# A minibinder against the chaperone NapD

The starting design is a 90-residue helical minibinder that lays its first helix across the β-strands of its target, the chaperone NapD from Chitinibacteraceae. All structures and binding effects described here are computed predictions, not measurements.

Target sequence: MNIFSLVIRAVPGQLDTVKAAVAAVPGVEIHVEHEGKLIITVEDVPGVRCTEMLTRIQNIPNVASATLAYEYCDEENAPPKTLKQEQ

Starting binder sequence: PNEEEKDMLLLIAIAILIVLFKVLKKMLKNSDSEEAKRVIKELNEILKEIIKNLRLDKKEAVRLAYRMARILEKYGVDASSAFKVLDKIN

Computed backbone of the complex, before any changes:
């Protein structure tokens, strides 16, 4: 599982347009809308690399900026073990 | 930092928190225990309330993200990169 989060700034007055365009991108989930900004997550889409998805989002009309906040990659982290309380 | 920078740092902290939250939920879903299911439900409700109202300041959001990163490490996930990013925006 690869997942990363972005803070997106829309051109003033264009947040609703940007929100609709971003919501249409596969693998995107919008979490927060605040003061002309969005927090979204992007998860792996089969057949499409995460870097391609980031570029696609940055190129959406009326996106003023897209800032990568954090990326989690399963290959860099060991898979979790069975959840168990310590005895 | 000016108001726009403070607002941006808050949203970055929340964006980190959301990723860590989704990772933790995935790990707990792999567990069959009723405790894990209950924890997942509670975490979902807390996150929804935070996001819906955005009542955190940056310091509180960073503090919660640190706590989640520490929980991930207890479950065997290397969260060192999260700590580095959180240190920079703290």
């Amino acid at each position: 599982m690869n997942i990363f989060s972005l803070v997106i700034r829309a051109v003033p007055g264009q947040l609703d347009t940007v929100k609709a365009a971003v919501a249409a991108v596969p693998g995107v989930e919008i979490h927060v809308e605040h003061e002309g900004k969005l927090i979204i997550t992007v998860e792996d889409v089969p057949g499409v690399r995460c870097t391609e998805m980031l570029t696609r989002i940055q190129n959406i009309p009326n996106v003023a900026s897209a800032t990568l906040a954090y990326e989690y990659c399963d290959e860099e982290n060991a898979p979790p073990k069975t959840l168990k309380q310590e005895q | 930092p000016n108001e726009e920078e403070k607002d941006m740092l808050l949203l970055i902290a929340i964006a980190i928190l959301i990723v860590l939250f989704k990772v933790l939920k995935k790990m707990l879903k792999n567990s069959d225990s009723e405790e894990a299911k209950r924890v997942i439900k509670e975490l979902n409700e807390i996150l929804k309330e935070i996001i819906k109202n955005l009542r955190l300041d940056k310091k509180e959001a960073v503090r919660l993200a640190y706590r989640m990163a520490r929980i991930l490490e207890k479950y065997g996930v290397d969260a060192s990169s999260a700590f580095k990013v959180l240190d920079k925006i703290n």

At one end of helix 1, binder Glu4 and Asp7 form salt bridges with target Lys37. In the middle, binder Met8, Leu11, Ala15, Ile16 and Val19 cover a surface that includes target Ser5, Val7, Ile39, Ala69 and Tyr70. Farther along, binder Lys22 pairs with target Glu29 and Glu43.

Every mutation is in the binder. Each design is built from and compared with the reference, the best design so far, which is initially the starting one.

## Ala15Trp + Ser31Trp

The predicted outcome of this pair is a large loss of binding. Binder Ala15 originally rests against target Ile39 and hydrogen-bonds through its backbone to target Ser5, while binder Ser31 sits in a loop without lasting contact. The mutant cannot be placed reliably on the target. Crowding by Trp15 is plausible, but neither mutation is tested alone.

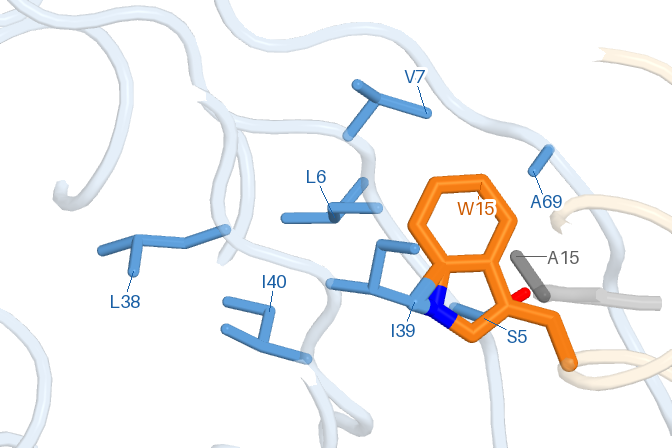
Ala15Trp, with the old side chain in gray, the new one in orange, and target residues including Ser5, Val7 and Ile39 in blue. In every panel, a dashed line is a polar contact in that particular model; only those that persist from model to model count as bonds in the text.

## Ile51Trp + Ala82Tyr

These mutations are expected to make the binder neither tighter nor looser. On helix 2, Trp51 meets target Val32 as isoleucine does, whereas Tyr82 on helix 4 gives up alanine's contact with target Tyr70. The larger rings find no new partners.

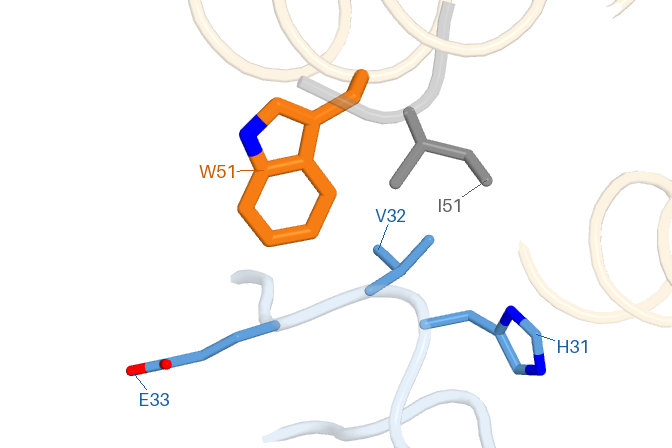
Ile51Trp beside target His31, Val32 and Glu33.

## Ser81Ala

On helix 4, Ser81Ala leaves predicted binding about as it is. Removing the hydroxyl eliminates a hydrogen bond to target Tyr70, which the alanine only grazes. That bond apparently contributes little.

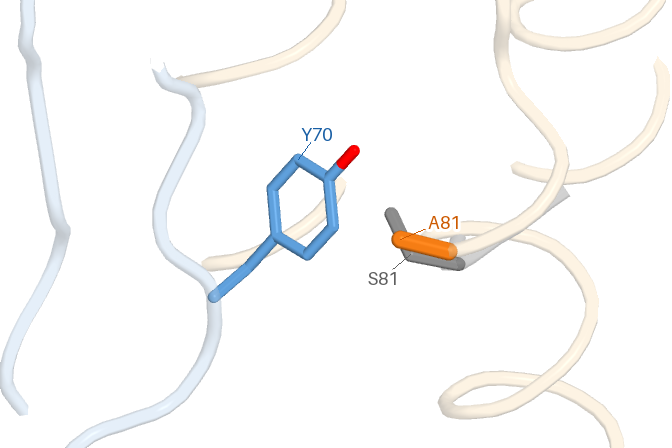
Ser81Ala beside target Tyr70.

## Ile16Tyr + Ile18Asn

Versus the reference, this design is predicted to bind worse. On helix 1, Tyr16 keeps contact with target Tyr70 but loses Ala69, while binder Asn18 stays against target His31 and adds a hydrogen bond to it. The binder shifts, and its Asp7 separates from target His34 and Lys37. The isoleucines may fit this surface better, though their effects cannot be separated.

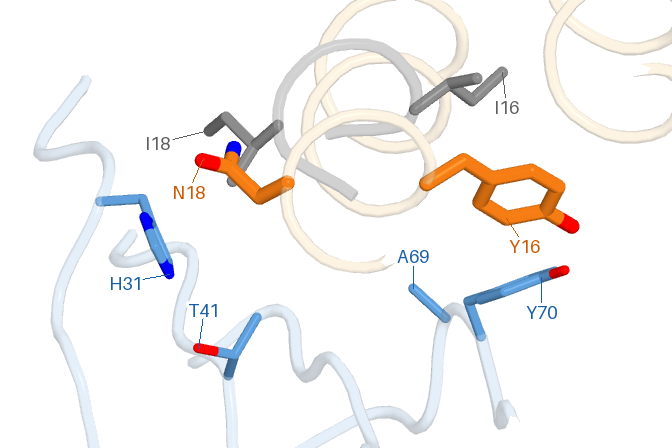
Ile16Tyr + Ile18Asn near target His31, Ala69 and Tyr70, with the old binder overlaid on the new pose.

## Glu4Met

For Glu4Met, the computed outcome is essentially no change. Near the start of helix 1, neutral methionine cannot keep glutamate's salt bridges to target Arg9 and Lys37, and binder Asp7 also loses its polar contacts. These charge pairs seem dispensable, perhaps because water competes for them.

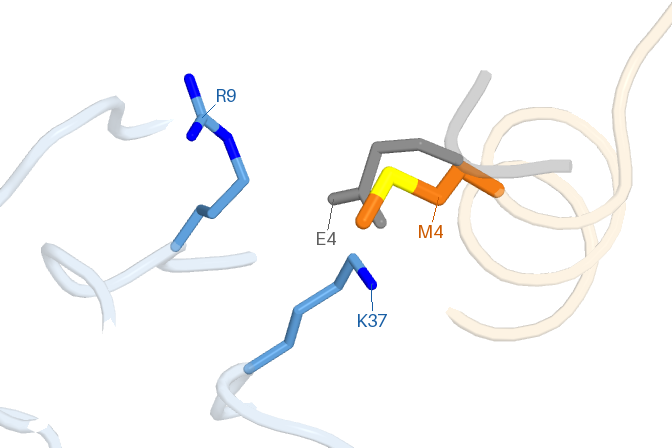
Glu4Met with target Arg9 and Lys37.

## Ala15Leu + Leu28Phe

This pair is predicted to make a looser binder. Binder Leu15 presses against target Ser5 and Ile39 without alanine's backbone hydrogen bond, and binder Met8 leaves target Thr67. Position 28, later in helix 1, has no stable contact before or after. Leu15 is therefore the likelier cause, although it is not isolated.

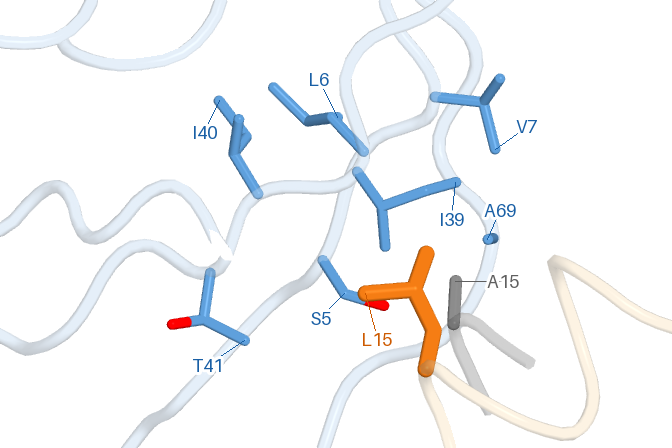
Ala15Leu among target Ser5, Val7, Ile39 and Ala69.

## Asp7Pro + Ile16Val

These helix 1 mutations leave modelled binding roughly unchanged. Pro7 drops aspartate's hydrogen bond to target His34 and salt bridge to Lys37. The shorter binder Val16 still reaches target Tyr70 but not Ala69. Proline often disrupts helices and may be tolerated here because it lies near the helix's beginning.

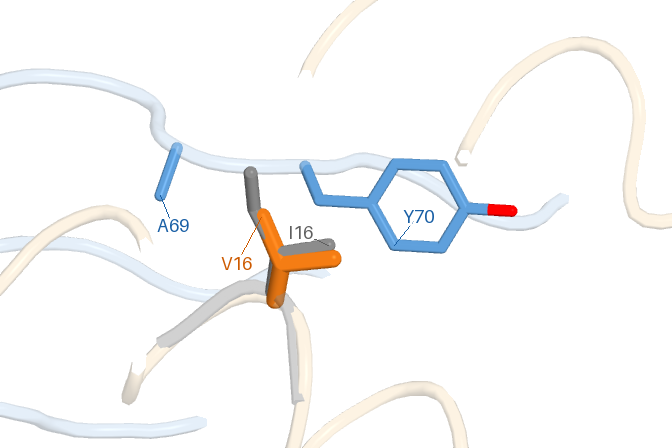
Ile16Val beside target Ala69 and Tyr70.

## Glu4Trp

Glu4Trp is expected to bind about as well as the reference. The tryptophan merely brushes target Arg9, and the salt bridges to target Arg9 and Lys37 disappear. As with methionine, this suggests that binder position 4 needs no negative charge.

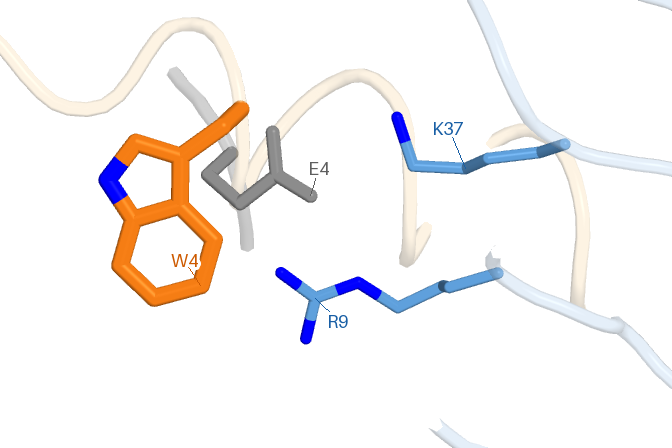
Glu4Trp with target Arg9 and Lys37.

## Ala15Leu + Lys26Ile

The predicted result for this pair is weaker binding. Binder Leu15 contacts target Ser5, Leu6 and Ile39, again without the backbone hydrogen bond. Late in helix 1, Ile26 retains contact with target Met1 but loses lysine's salt bridge to target Asp74. The binder moves, and its Leu11 comes off target Val7. A second loss with Leu15 casts suspicion on that residue, though Ile26 may contribute.

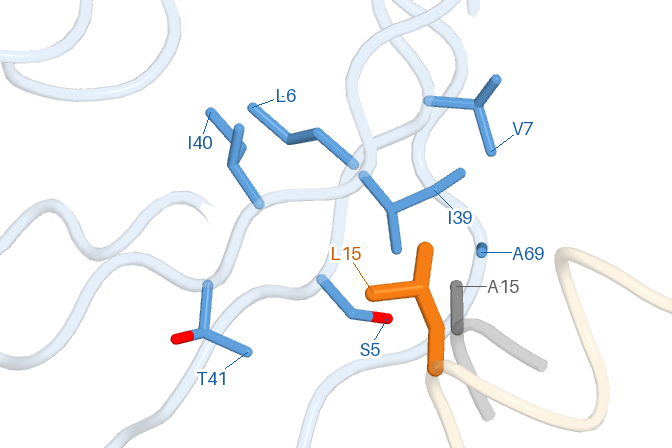
Ala15Leu near target Ser5, Leu6 and Ile39.

## Ala15Val + Met27Val

This design is modelled as a looser binder than the reference. Binder Val15 touches target Ile39 and Ala69, the hydrogen bond to target Ser5 is gone, and the pose changes. Position 27 on helix 1 makes no persistent contact in either form. A branched side chain at 15 may reseat the helix, but Met27Val could also matter, since valine is a poorer helix former than methionine.

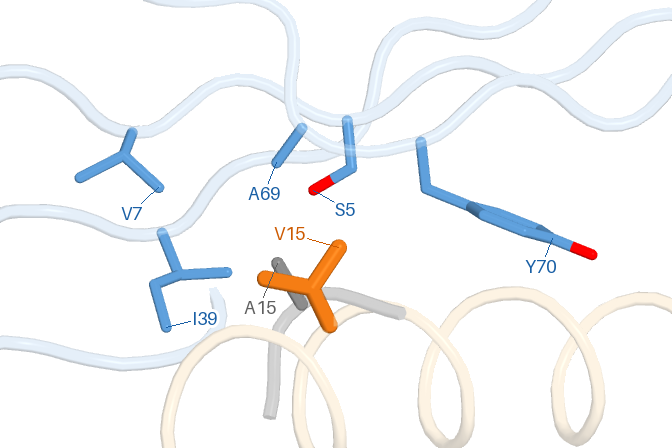
Ala15Val among target Ser5, Ile39 and Ala69.

## Ala15Ile

On its own, Ala15Ile leaves predicted binding about where it is. Like valine, isoleucine meets target Ile39 and Ala69, loses the bond to target Ser5 and shifts the pose. New contacts from binder Val19 and Leu20 to target Tyr72 may compensate. Neither added bulk nor the missing hydrogen bond is thus enough to explain the earlier losses involving position 15.

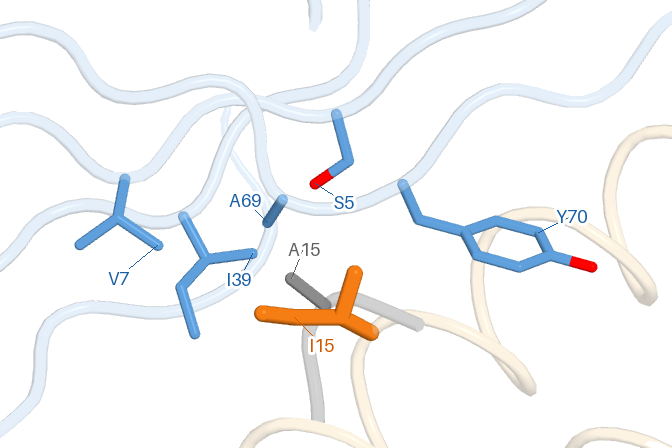
Ala15Ile with target Ser5, Ile39, Ala69 and Tyr70.

## Ile18Trp

Compared with the reference, Ile18Trp is computed to bind about equally well. Tryptophan lies against target His31, as isoleucine does. Elsewhere, binder Ala82 gains a backbone hydrogen bond to target Tyr70, while binder Ala15 and Ile51 lose touch with target Ile39 and Val32, respectively. The ring appears to fit without net benefit.

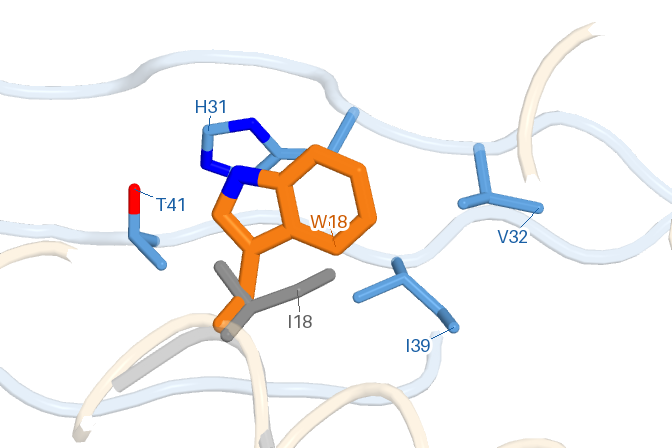
Ile18Trp near target His31, Val32, Ile39 and Thr41.

## Asp7Asn

The predicted outcome of Asp7Asn is an improvement, and this design becomes the reference. Aspartate's hydrogen bond to target His34 and salt bridge to Lys37 give way to a hydrogen bond with target Glu35. A neutral amide can donate to a carboxylate that aspartate would repel. This may explain the gain, since the design containing Pro7 also removes the charge but forms no such bond and does not improve.

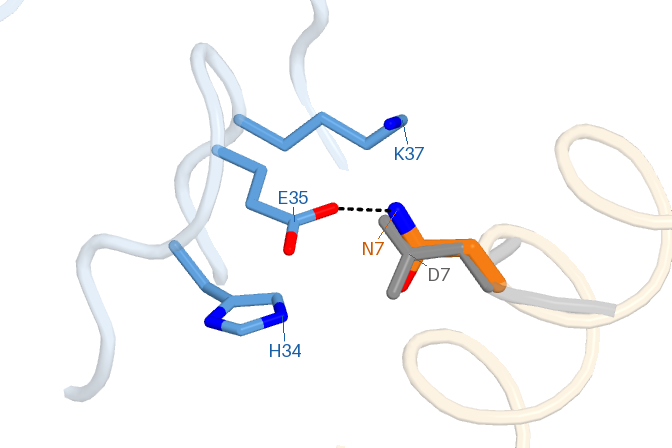
Asp7Asn with target His34, Glu35 and Lys37.

## Lys22Asn

Added to the Asn7 reference, Lys22Asn weakens predicted binding. The lysine extends from helix 1 along target Ile3, His31 and Thr41 and forms salt bridges with target Glu29 and Glu43. Asparagine keeps only the Ile3 contact. This acidic patch probably rewards both lysine's reach and its charge.

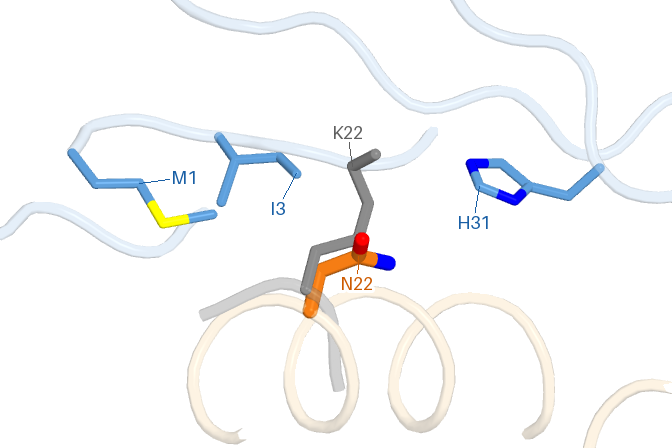
Lys22Asn near target Met1, Ile3 and His31, with the old binder overlaid on the new pose.

## Ile12Leu

Ile12Leu is expected to make the binder neither tighter nor looser. In the middle of helix 1, leucine preserves the contact with target Ala69 and also reaches target Val7. Either aliphatic shape seems to suit this nonpolar spot.

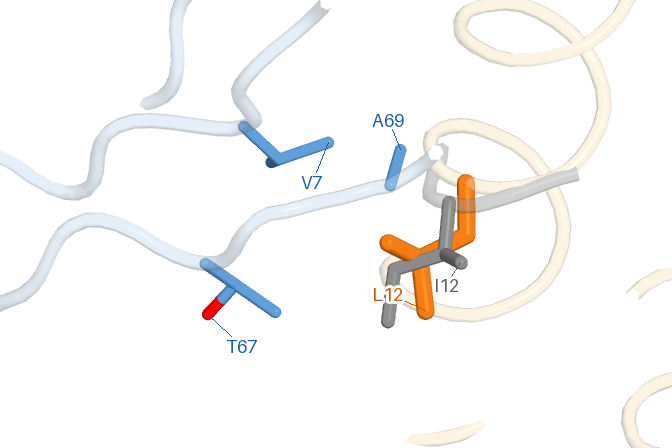
Ile12Leu beside target Val7, Thr67 and Ala69.

## Val19Leu + Tyr75Val

Against the reference, this pair is predicted to bind worse. Binder Leu19 keeps valine's contacts with target Ile3, Phe4, Ser5 and Tyr70 and adds Glu71. On helix 3, Val75 loses tyrosine's glancing contact with target Pro79. These contacts do not explain the loss, and either mutation could be responsible.

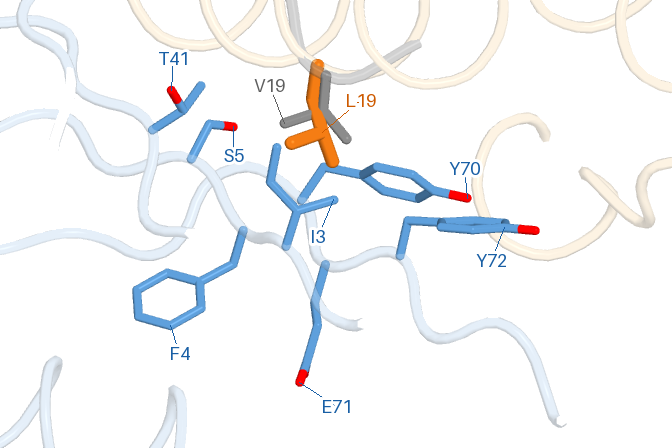
Val19Leu among target Ile3, Phe4, Ser5, Tyr70 and Glu71.

## Leu20Gly + Asp78Leu

The computed outcome is improved binding, and both mutations join Asn7 in the reference. Gly20 on helix 1 gives up leucine's contact with target Tyr70. In a binder loop, Leu78 trades aspartate's packing and backbone hydrogen bonds with target Asn77 for packing against Tyr70, and binder Ser81 also settles against that ring. Removing one leucine may make room for the other, but neither mutation can be credited alone. The gain comes even though binder Asn7 loses its hydrogen bond to target Glu35.

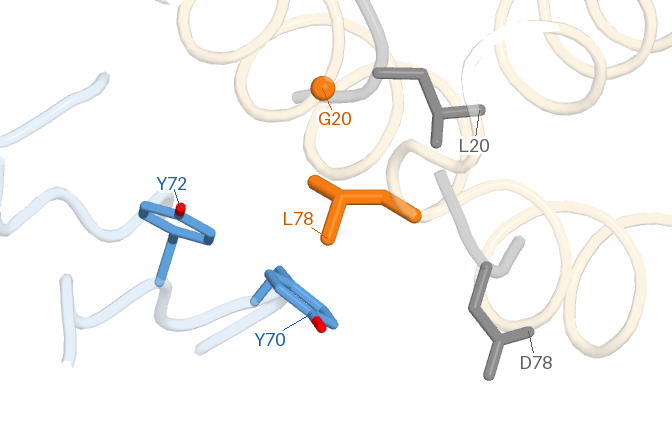
Leu20Gly + Asp78Leu near target Tyr70 and Tyr72, with the old binder overlaid on the new pose.

## Asp7Asn + Leu20Gly + Asp78Leu

The best design overall carries these three mutations. It is predicted to bind far better than the starting design, and its interface is modelled with confidence.

Final binder sequence: PNEEEKNMLLLIAIAILIVGFKVLKKMLKNSDSEEAKRVIKELNEILKEIIKNLRLDKKEAVRLAYRMARILEKYGVLASSAFKVLDKIN

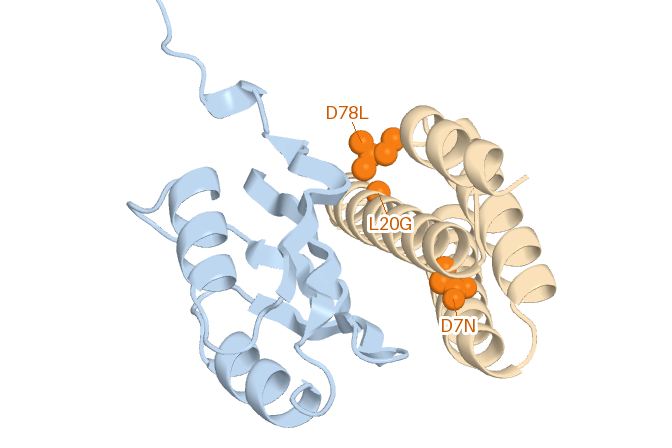
The final complex, with the target in pale blue, the binder in pale orange, and the side chains changed by Asp7Asn + Leu20Gly + Asp78Leu as orange spheres.

## What NapD wants from a binder

The predictions favor a helix with a nonpolar face against the target's strands. Binder Met8, Leu11, Ile12 and Ile14 cover target Val7, Ile39 and Ala69, while binder Ile16, Ile18, Val19 and Val23 extend that face toward target Tyr70, His31, Ile3 and Tyr72. Alanine is the safest choice at binder position 15, although isoleucine is tolerated.

Around this core, they favor a long, positive side chain at binder position 22, facing target Glu29 and Glu43, and neutral asparagine over aspartate at position 7. They also favor binder Leu78 against target Tyr70, in combination with glycine at binder position 20. The salt bridges of binder Glu4 and the hydroxyl of binder Ser81 appear optional.

The clearest change to avoid is replacing binder Lys22 with a short, neutral residue. Tryptophan, leucine or valine at 15, Ile16Tyr + Ile18Asn and Val19Leu + Tyr75Val also accompany weaker predicted binding, though that evidence comes from paired mutations. Large aromatic residues at binder positions 4, 18, 51 and 82 bring no predicted gain in these designs.